The target is a DUF5329 family protein from Desulfocapsaceae, possibly a single domain of it: MKVFLLSLIFFATTTTNLAASENRANEEIDYLLNYISESGCTFIRNGKEYPSTKAAEHLQYKYGKVKNRIPDADTFIAKIASASSITRKQYEVQCGDERLPSGKWLKDALESFRLESRHS

The starting binder is a nanobody of 125 residues: QVQLQESGGGLVQAGGSLRLSCAASGRTLILYNIGWFRQAPGKEREFVATIRWISGKTYYTDSVKGRFTISRDNAKNTVYLQMNSLKPDDTAVYYCAAARLGSSKITEPSEADYWGQGTQVTVSS

Predicted starting complex, target first:
């Protein structure tokens, strides 16, 4: 009975911490994909322009292929959302008359999301 | 879905100052560029100032340049309009407006997705 209770407590705390970490990563990556999709900005990949919904779909597909190797939103930005893995060209975003690297744009959005989460 | 609430309007003497606030609730300000518009009696709603979320770059209509300053506090989801050296011609209802980040004409009232209720600013001689 006592040994079984200690084993249950150990397994419960371990699985709870793993699930909370995975939930945070999923929440932040879902936030970034929705941020892309709802921005109304134009996205530039390998010299071609894409609407915001198509850009989000492309990154969801790319992420899905390697999800097991992407532990958090910072890694998602760096490895999935910043540049082509084939051509090495940076992804860019155009919002109105402003154009910048998608990686920086998403890092700023993630920082703002995390700041809002701390104040809620 | 997004609610904008202005505050800080009132009566002020010419040469005085006021600070307007625009607080957002619902969706976060990070999805929108925020601007101020105003409507004087018998006139159309006109652009006053806007600030871009991404760059922080500010834009002003010519008649307010050097007198008005727009700023943003991302942690509070609030945009401010500091109005100095007020003139009777600045008398109007001031509206806060939100337009998507991808909107190409942030100075156009038709580009706004959401509007506040407005706050009256009256500048006496």
């Amino acid at each position: 009975m006592k040994v079984f209770l200690l084993s249950l407590i150990f397994f419960a705390t371990t699985t709870t911490n793993l699930a909370a970490s995975e939930n945070r990563a999923n929440e932040e990556i879902d936030y970034l994909l929705n941020y892309i999709s709802e921005s109304g900005c134009t996205f530039i990949r390998n010299g071609k322009e894409y609407p915001s919904t198509k850009a989000a779909e492309h990154l969801q597909y790319k992420y899905g292929k390697v999800k097991n190797r992407i532990p958090d939103a910072d890694t998602f930005i760096a490895k999935i959302a910043s540049a082509s893995s084939i051509t090495r060209k940076q992804y860019e975003v155009q919002c109105g008359d402003e154009r910048l690297p998608s990686g920086k744009w998403l890092k700023d959005a993630l920082e703002s999301f995390r700041l809002e989460s701390r104040h809620s | 879905q997004v609610q904008l609430q202005e505050s800080g309007g009132g009566l002020v003497q010419a040469g005085g100052s006021l600070r307007l606030s625009c607080a957002a609730s619902g969706r976060t300000l990070i999805l929108y560029n925020i601007g101020w518009f105003r409507q004087a009696p018998g006139k159309e709603r006109e652009f006053v100032a806007t600030i871009r979320w991404i760059s922080g770059k500010t834009y002003y209509t010519d008649s307010v340049k050097g007198r008005f300053t727009i700023s943003r506090d991302n942690a509070k989801n609030t945009v401010y309009l500091q109005m100095n050296s007020l003139k009777p011609d600045d008398t109007a209802v001031y509206y806060c407006a939100a337009a998507r980040l991808g909107s190409s004409k942030i100075t156009e009232p038709s580009e706004a997705d959401y509007w506040g209720q407005g706050t009256q600013v009256t500048v006496s001689s």

The site combines helical target residues, including Tyr31, Tyr35, Glu38, Ser39 and Trp105, with a stretch of strand and loop from Cys95 to Leu100. It offers aromatic and aliphatic surfaces for packing, alongside the acidic Glu38, Asp97 and Glu98. The nanobody starts with CDR1 against Tyr35, CDR2 against Cys95 and Glu98, and CDR3 along the backbone of Glu38 and Ser39. Numbering runs sequentially along each chain and follows no antibody scheme. All structures and outcomes here are computer predictions, with nothing measured in a lab.

The first candidate carries K57R in CDR2, where the binder's Lys57 only grazes target Glu98. It scores below the start, which remains the working design. The variant cannot be placed on the target with confidence. Since arginine keeps the positive charge and the old contact is marginal, the contacts do not explain the drop.

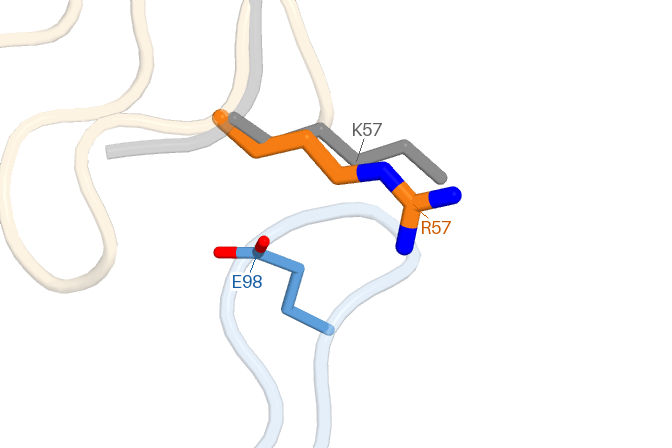
K57R is overlaid on the earlier pose near target Glu98, with the old side chain in gray, the new one in orange and target residues in blue. Throughout, dashed lines are the polar contacts of just the one model drawn; a bond that most other predictions lack is treated as absent in the text.

G102L adds a side chain to Gly102 in CDR3, whose backbone hydrogen-bonds to the backbone of target Ser39. The mutation is predicted to be harmful, and no reliable complex emerges. Pairing two backbones requires a close approach, so leucine may crowd the target or resist a loop shape that glycine adopts easily.

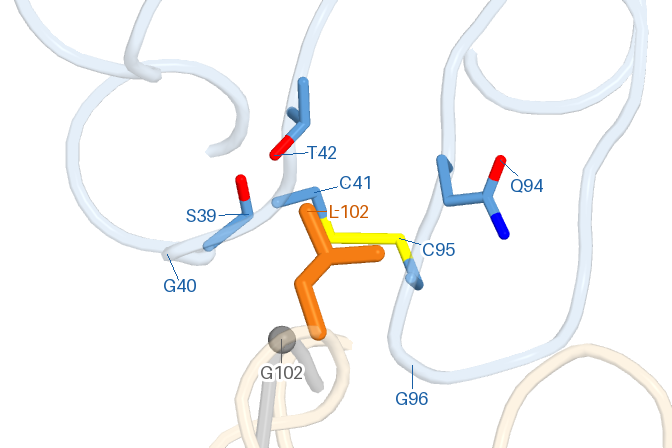
G102L is overlaid on the earlier pose, near target Ser39, Gly40, Cys41 and Cys95.

W53P replaces Trp53 in CDR2, which lightly brushes target Tyr35 and Ser112. The calculation disfavors it and leaves the binder's position uncertain. The tryptophan may matter less for its own contacts than for supporting the loop that presents its neighbours, Arg52 and Ile54.

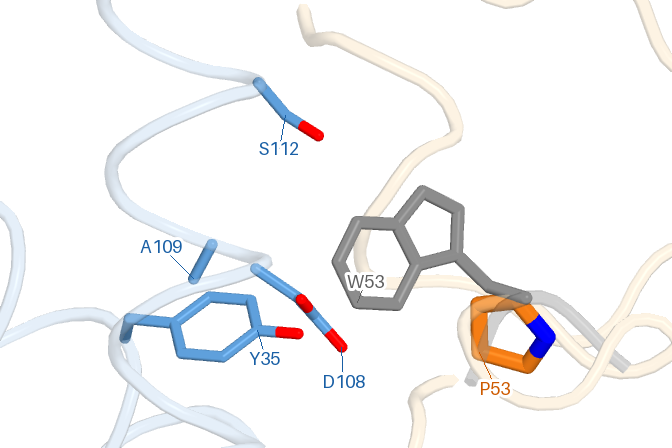
W53P is set on the earlier pose with target Tyr35, Asp108, Ala109 and Ser112.

The next candidate pairs W53L, at the same tryptophan, with S104Y in CDR3, where Ser104 just reaches target Gly96. It scores below the working design and has no dependable placement. Both replacements of Trp53 remove a large ring, which fits a supporting role, although the new tyrosine could also be responsible here.

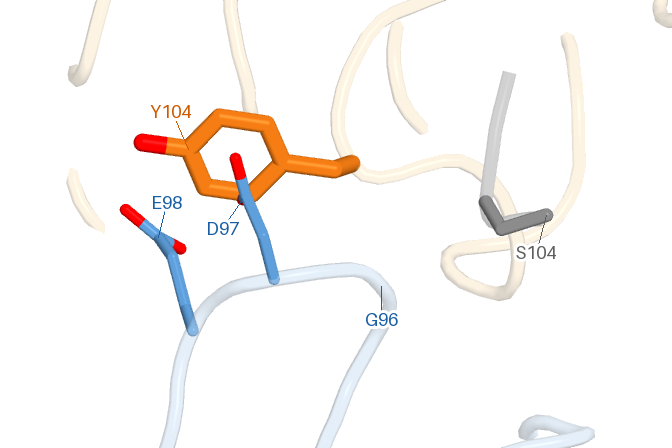
S104Y appears on the earlier pose beside target Gly96, Asp97 and Glu98.

S55P and S104R change two binder serines: Ser55, which hydrogen-bonds to target Glu98, and Ser104, at the edge of target Gly96. Together they are predicted to diminish binding, and no trustworthy contacts can be read. Proline has neither a hydroxyl nor a backbone NH to offer the glutamate. That is a plausible cost, but it cannot be separated from the arginine's effect.

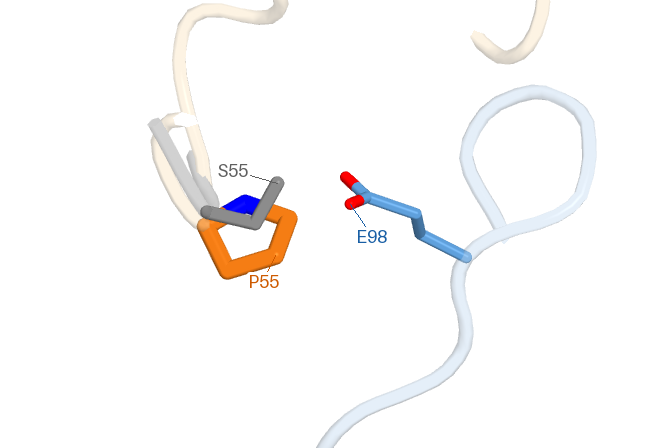
S55P is overlaid on the earlier pose next to target Glu98.

S55Y changes that same hydrogen-bonding partner of target Glu98 on its own. This candidate is disfavored, with no well-defined binding mode. Tyrosine keeps a hydroxyl but carries it much farther from the backbone, suggesting that the position needs a short donor.

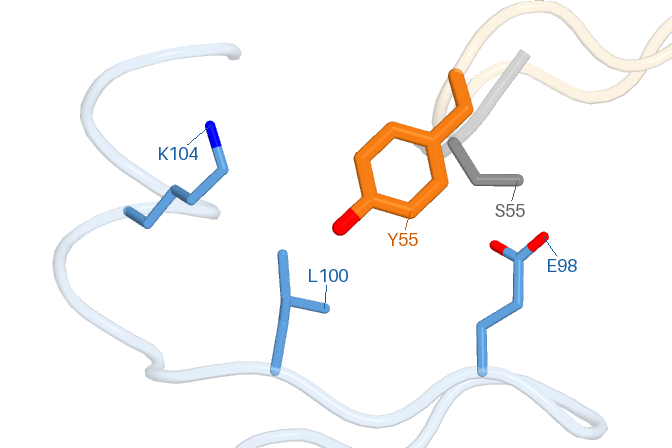
S55Y is shown with target Glu98, Leu100 and Lys104.

In CDR3, G102H and S104R replace the glycine that pairs with target Ser39 and the serine that skims target Gly96. The combination is predicted to be harmful, and its docking is uncertain. As with G102L, bulk at binder position 102 may disturb the backbone pairing, though S104R is never tested alone and could contribute.

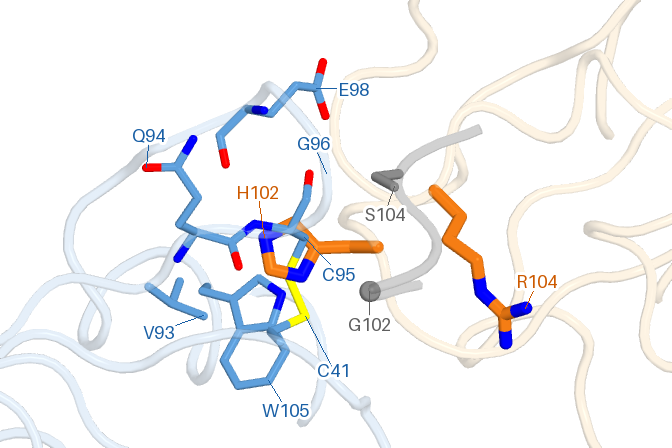
G102H and S104R are laid on the earlier pose among target residues including Cys41, Cys95, Gly96 and Trp105.

L101P alters the binder's Leu101, which rests against target Tyr35. The candidate scores below the working design and yields no convincing complex. Proline shortens the hydrophobic reach and restricts the backbone right beside Gly102, and either change could unsettle this part of CDR3.

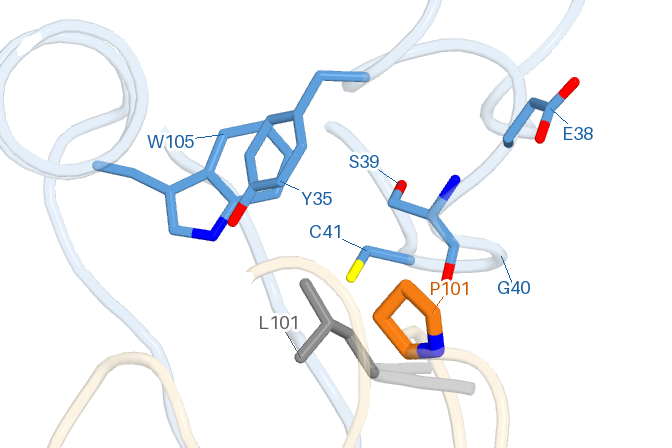
L101P is set on the earlier pose near target Tyr35, Glu38, Ser39 and Trp105.

K105N exchanges Lys105 in CDR3, which has no lasting contact with the target, for a shorter, neutral residue. It is predicted to boost binding and joins the working design. The new asparagine makes no stable contact at this stage either, but binder Ile54 gains packing against target Glu98. The benefit may therefore be indirect, through a shift in how the loops sit.

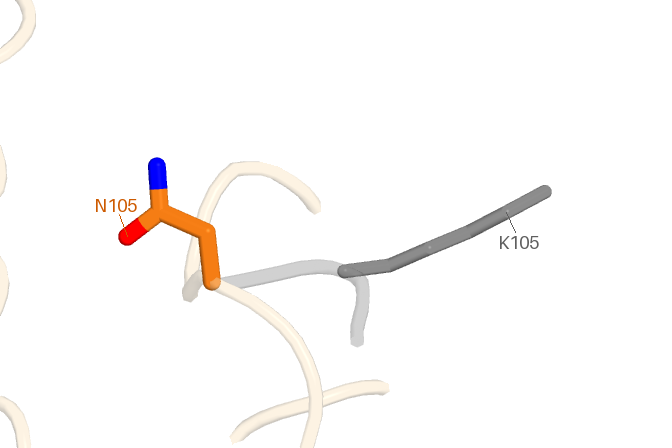
K105N is shown with no target residue close enough to draw.

D113K reverses the charge of Asp113, another CDR3 residue without a consistent target partner. The calculation disfavors it relative to the K105N design, so it is set aside. The lysine finds no partner, and contacts disappear elsewhere: binder Arg27 loses its salt bridge to target Glu38, binder Ile30 its backbone hydrogen bond to target Tyr35, and binder Ile54 its packing against target Glu98. The mutation seems to alter how the whole nanobody is seated.

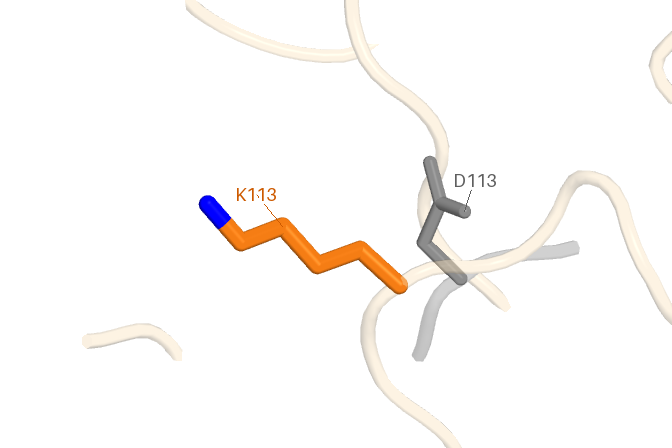
D113K is shown with no target residue within drawing range.

T28R lengthens Thr28 in CDR1, which in the working design lies against target Tyr31 and hydrogen-bonds to target Glu116. It is predicted to be very harmful, and the binder has no clear placement. Although arginine could in principle pair with a glutamate, it probably fits poorly where a compact threonine meets the tyrosine ring.

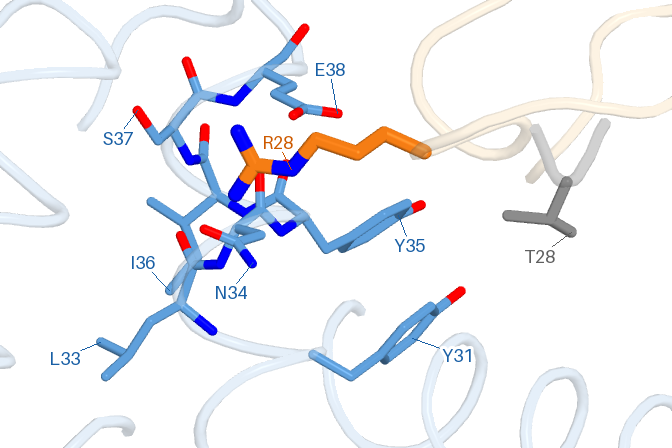
T28R is overlaid on the earlier pose with target Tyr31, Asn34, Tyr35 and Glu38.

L31A and R52Y come together. Binder Leu31 nestles against target Tyr35, Glu38 and Ser39, while binder Arg52 forms a salt bridge with target Asp97 and leans on Glu98. This candidate scores far below the working design, without a reliable bound arrangement. It removes packing surface from CDR1 and a complementary charge from CDR2, and either loss might account for the result.

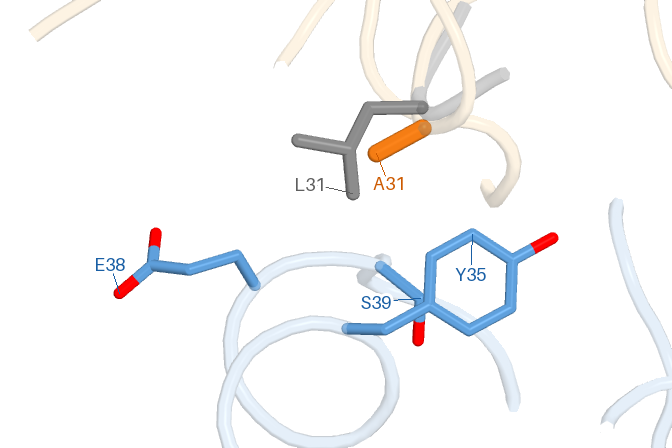
L31A is shown with target Tyr35, Glu38 and Ser39.

I54V trims one carbon from the binder's Ile54, which sits among target Cys95, Glu98, Leu100 and Trp105. Predicted binding diminishes sharply, and the complex becomes uncertain. Valine may be too short to fill this largely hydrophobic patch. Even a conservative swap can be costly when a side chain is closely surrounded.

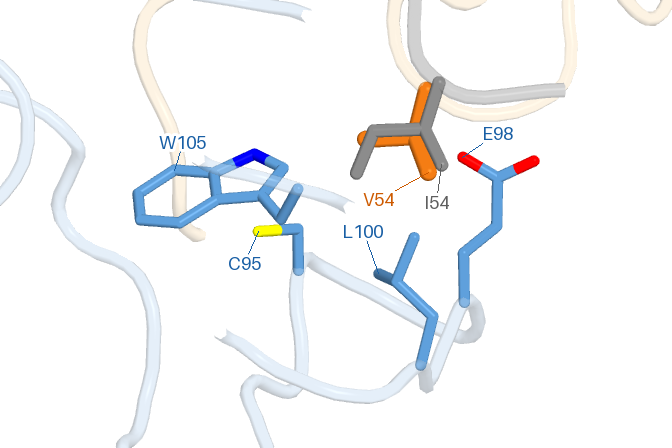
I54V is laid on the earlier pose amid target Cys95, Glu98, Leu100 and Trp105.

R52A cuts back the binder arginine that pairs with target Asp97 and lies along Glu98, this time with no accompanying mutation. It is strongly disfavored, and no credible pose results. This isolates the importance of Arg52, whose length and positive charge probably both suit the acidic stretch.

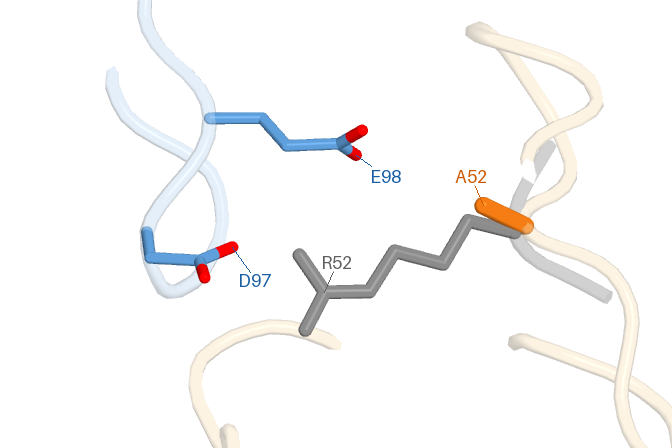
R52A appears on the earlier pose beside target Asp97 and Glu98.

R100G and S103D both fall in CDR3, where Arg100 hydrogen-bonds to the backbone of target Glu38 and Ser103 has only a glancing contact with target Gly96. The pair is predicted to diminish binding greatly, leaving the interface unresolved. Glycine removes the hydrogen-bonding side chain and may loosen the loop, while aspartate brings negative charge toward an acidic site. Their shares of the loss are unknown.

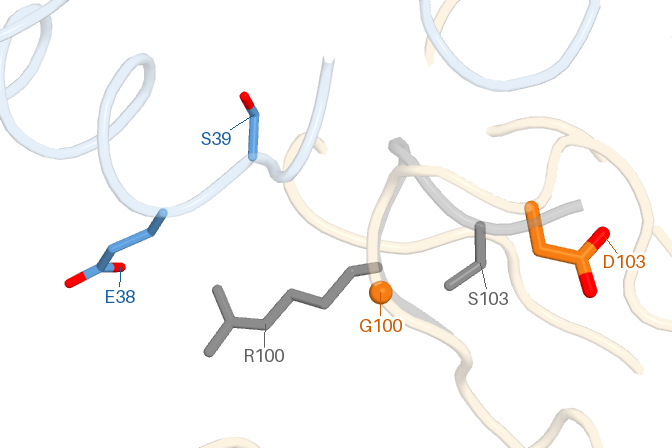
R100G and S103D are overlaid on the earlier pose with target Glu38 and Ser39.

T107P puts proline in place of Thr107, a CDR3 residue that makes no persistent contact with the target. The candidate scores far above the working design and takes its place, carrying K105N along. Pro107 also stays off the target, but the interface rearranges. Binder Ser55 now packs against target Glu98, binder Tyr59 hydrogen-bonds to target Asp97, and binder Arg100 packs against target Glu38. Meanwhile, the salt bridges from binder Arg27 to target Glu38 and from binder Arg52 to target Asp97 are lost. Proline may hold CDR3 in a useful shape here, without sacrificing a contact residue as it does at position 101.

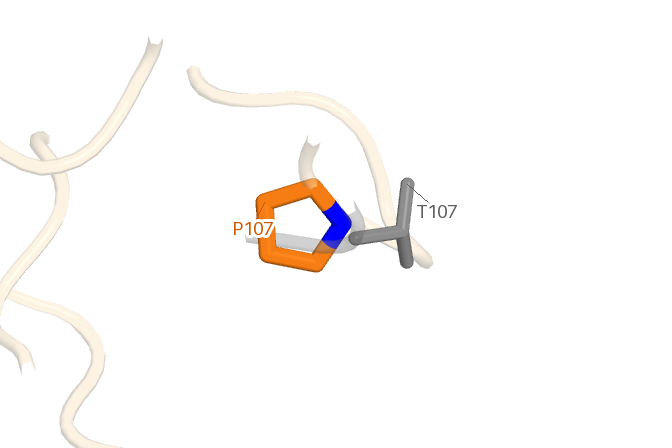
T107P is shown with no target residue near enough to include.

Another candidate combines I30S with a return to D113K. Binder Ile30 touches target Tyr35, Ala109 and Ser112, and its backbone hydrogen-bonds to Tyr35, while binder Asp113 still has no regular partner. The calculation favors the pair, and both enter the working design. Ser30 gives up the packing but keeps the backbone bond and adds a side-chain hydrogen bond to Tyr35. Lys113 now forms a salt bridge with target Glu38, as binder Arg100 loses its hydrogen bond, packing and salt bridge to that residue. D113K was disfavored earlier, so Pro107 or Ser30 may be what brings the lysine within reach. Neither new mutation is tested alone in this background, so the credit belongs to the pair.

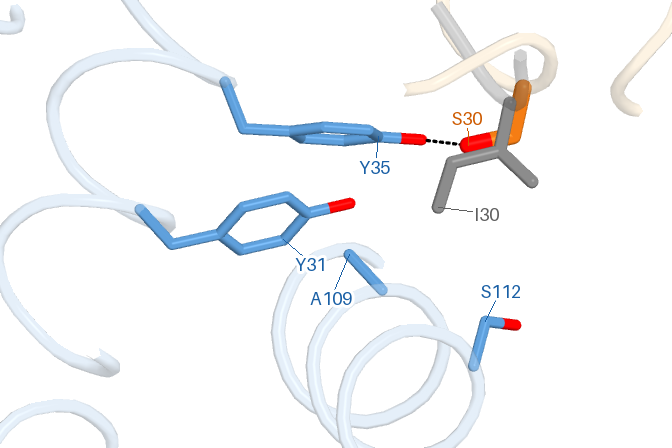
I30S is shown with target Tyr31, Tyr35, Ala109 and Ser112.

S103I places a branched hydrophobic side chain at the binder's Ser103, which scarcely meets target Gly96. It is predicted to be very harmful and is not kept. Isoleucine makes the same faint contact, so the contacts offer no explanation. One possibility is that the loop needs a small residue here to keep its shape.

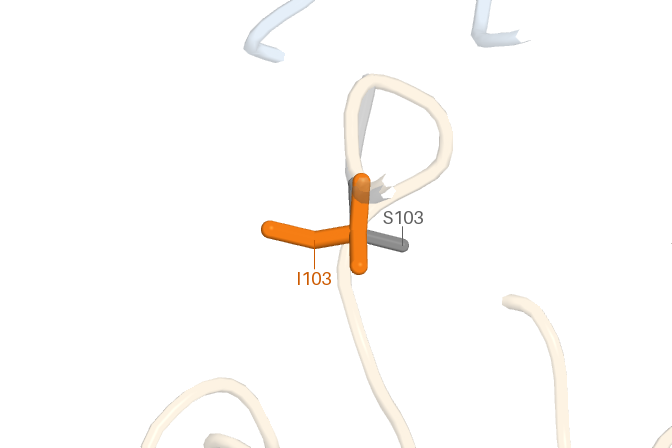
S103I is shown with no target residue close enough to appear.

The best design overall carries I30S, K105N, T107P and D113K, scores far above the start, and has a confidently predicted interface: QVQLQESGGGLVQAGGSLRLSCAASGRTLSLYNIGWFRQAPGKEREFVATIRWISGKTYYTDSVKGRFTISRDNAKNTVYLQMNSLKPDDTAVYYCAAARLGSSNIPEPSEAKYWGQGTQVTVSS

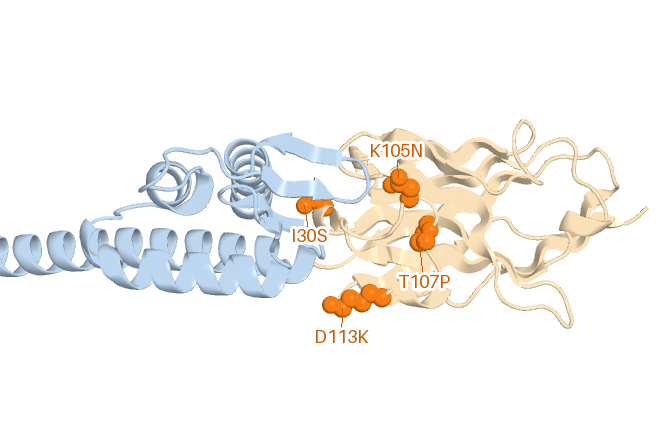
The whole final complex is shown with the target in pale blue, the binder in pale orange and the side chains that differ from the start as orange spheres.

Against this target, the predictions favor a binder that covers both the helix around Tyr35 and the stretch from Cys95 to Leu100. In CDR1, that means a compact Thr28 against target Tyr31 and Tyr35, and a hydrophobic Leu31 across target Tyr35, Glu38 and Ser39. Binder position 30 offers its backbone to Tyr35, and serine there adds a hydroxyl bond.

In CDR2, they favor a long, positive Arg52, which in the final model bonds to the backbone of target Cys95 and forms a salt bridge with Glu98. Binder position 54 calls for the full reach of isoleucine toward target Cys95, Leu100 and Trp105, and position 55 for a short donor such as serine facing target Glu98.

In CDR3, Leu101 and Gly102 pair their backbones with that of target Ser39, while Arg100 rests on the same serine and the leucine side chain meets target Cys95 and Trp105. Proline is favored at binder position 107, away from the contact surface. In the final setting, binder Asn105 hydrogen-bonds to target Asp97 and binder Lys113 pairs with target Glu38.

The predictions argue against shrinking the binder's Arg52 or Ile54, adding bulk at positions 28, 55, 102 or 103, and putting proline at 53 or 101. They also give no general reward for positive charge, despite the acidic site: the favored design has it where the loops can deliver it to a particular target carboxylate.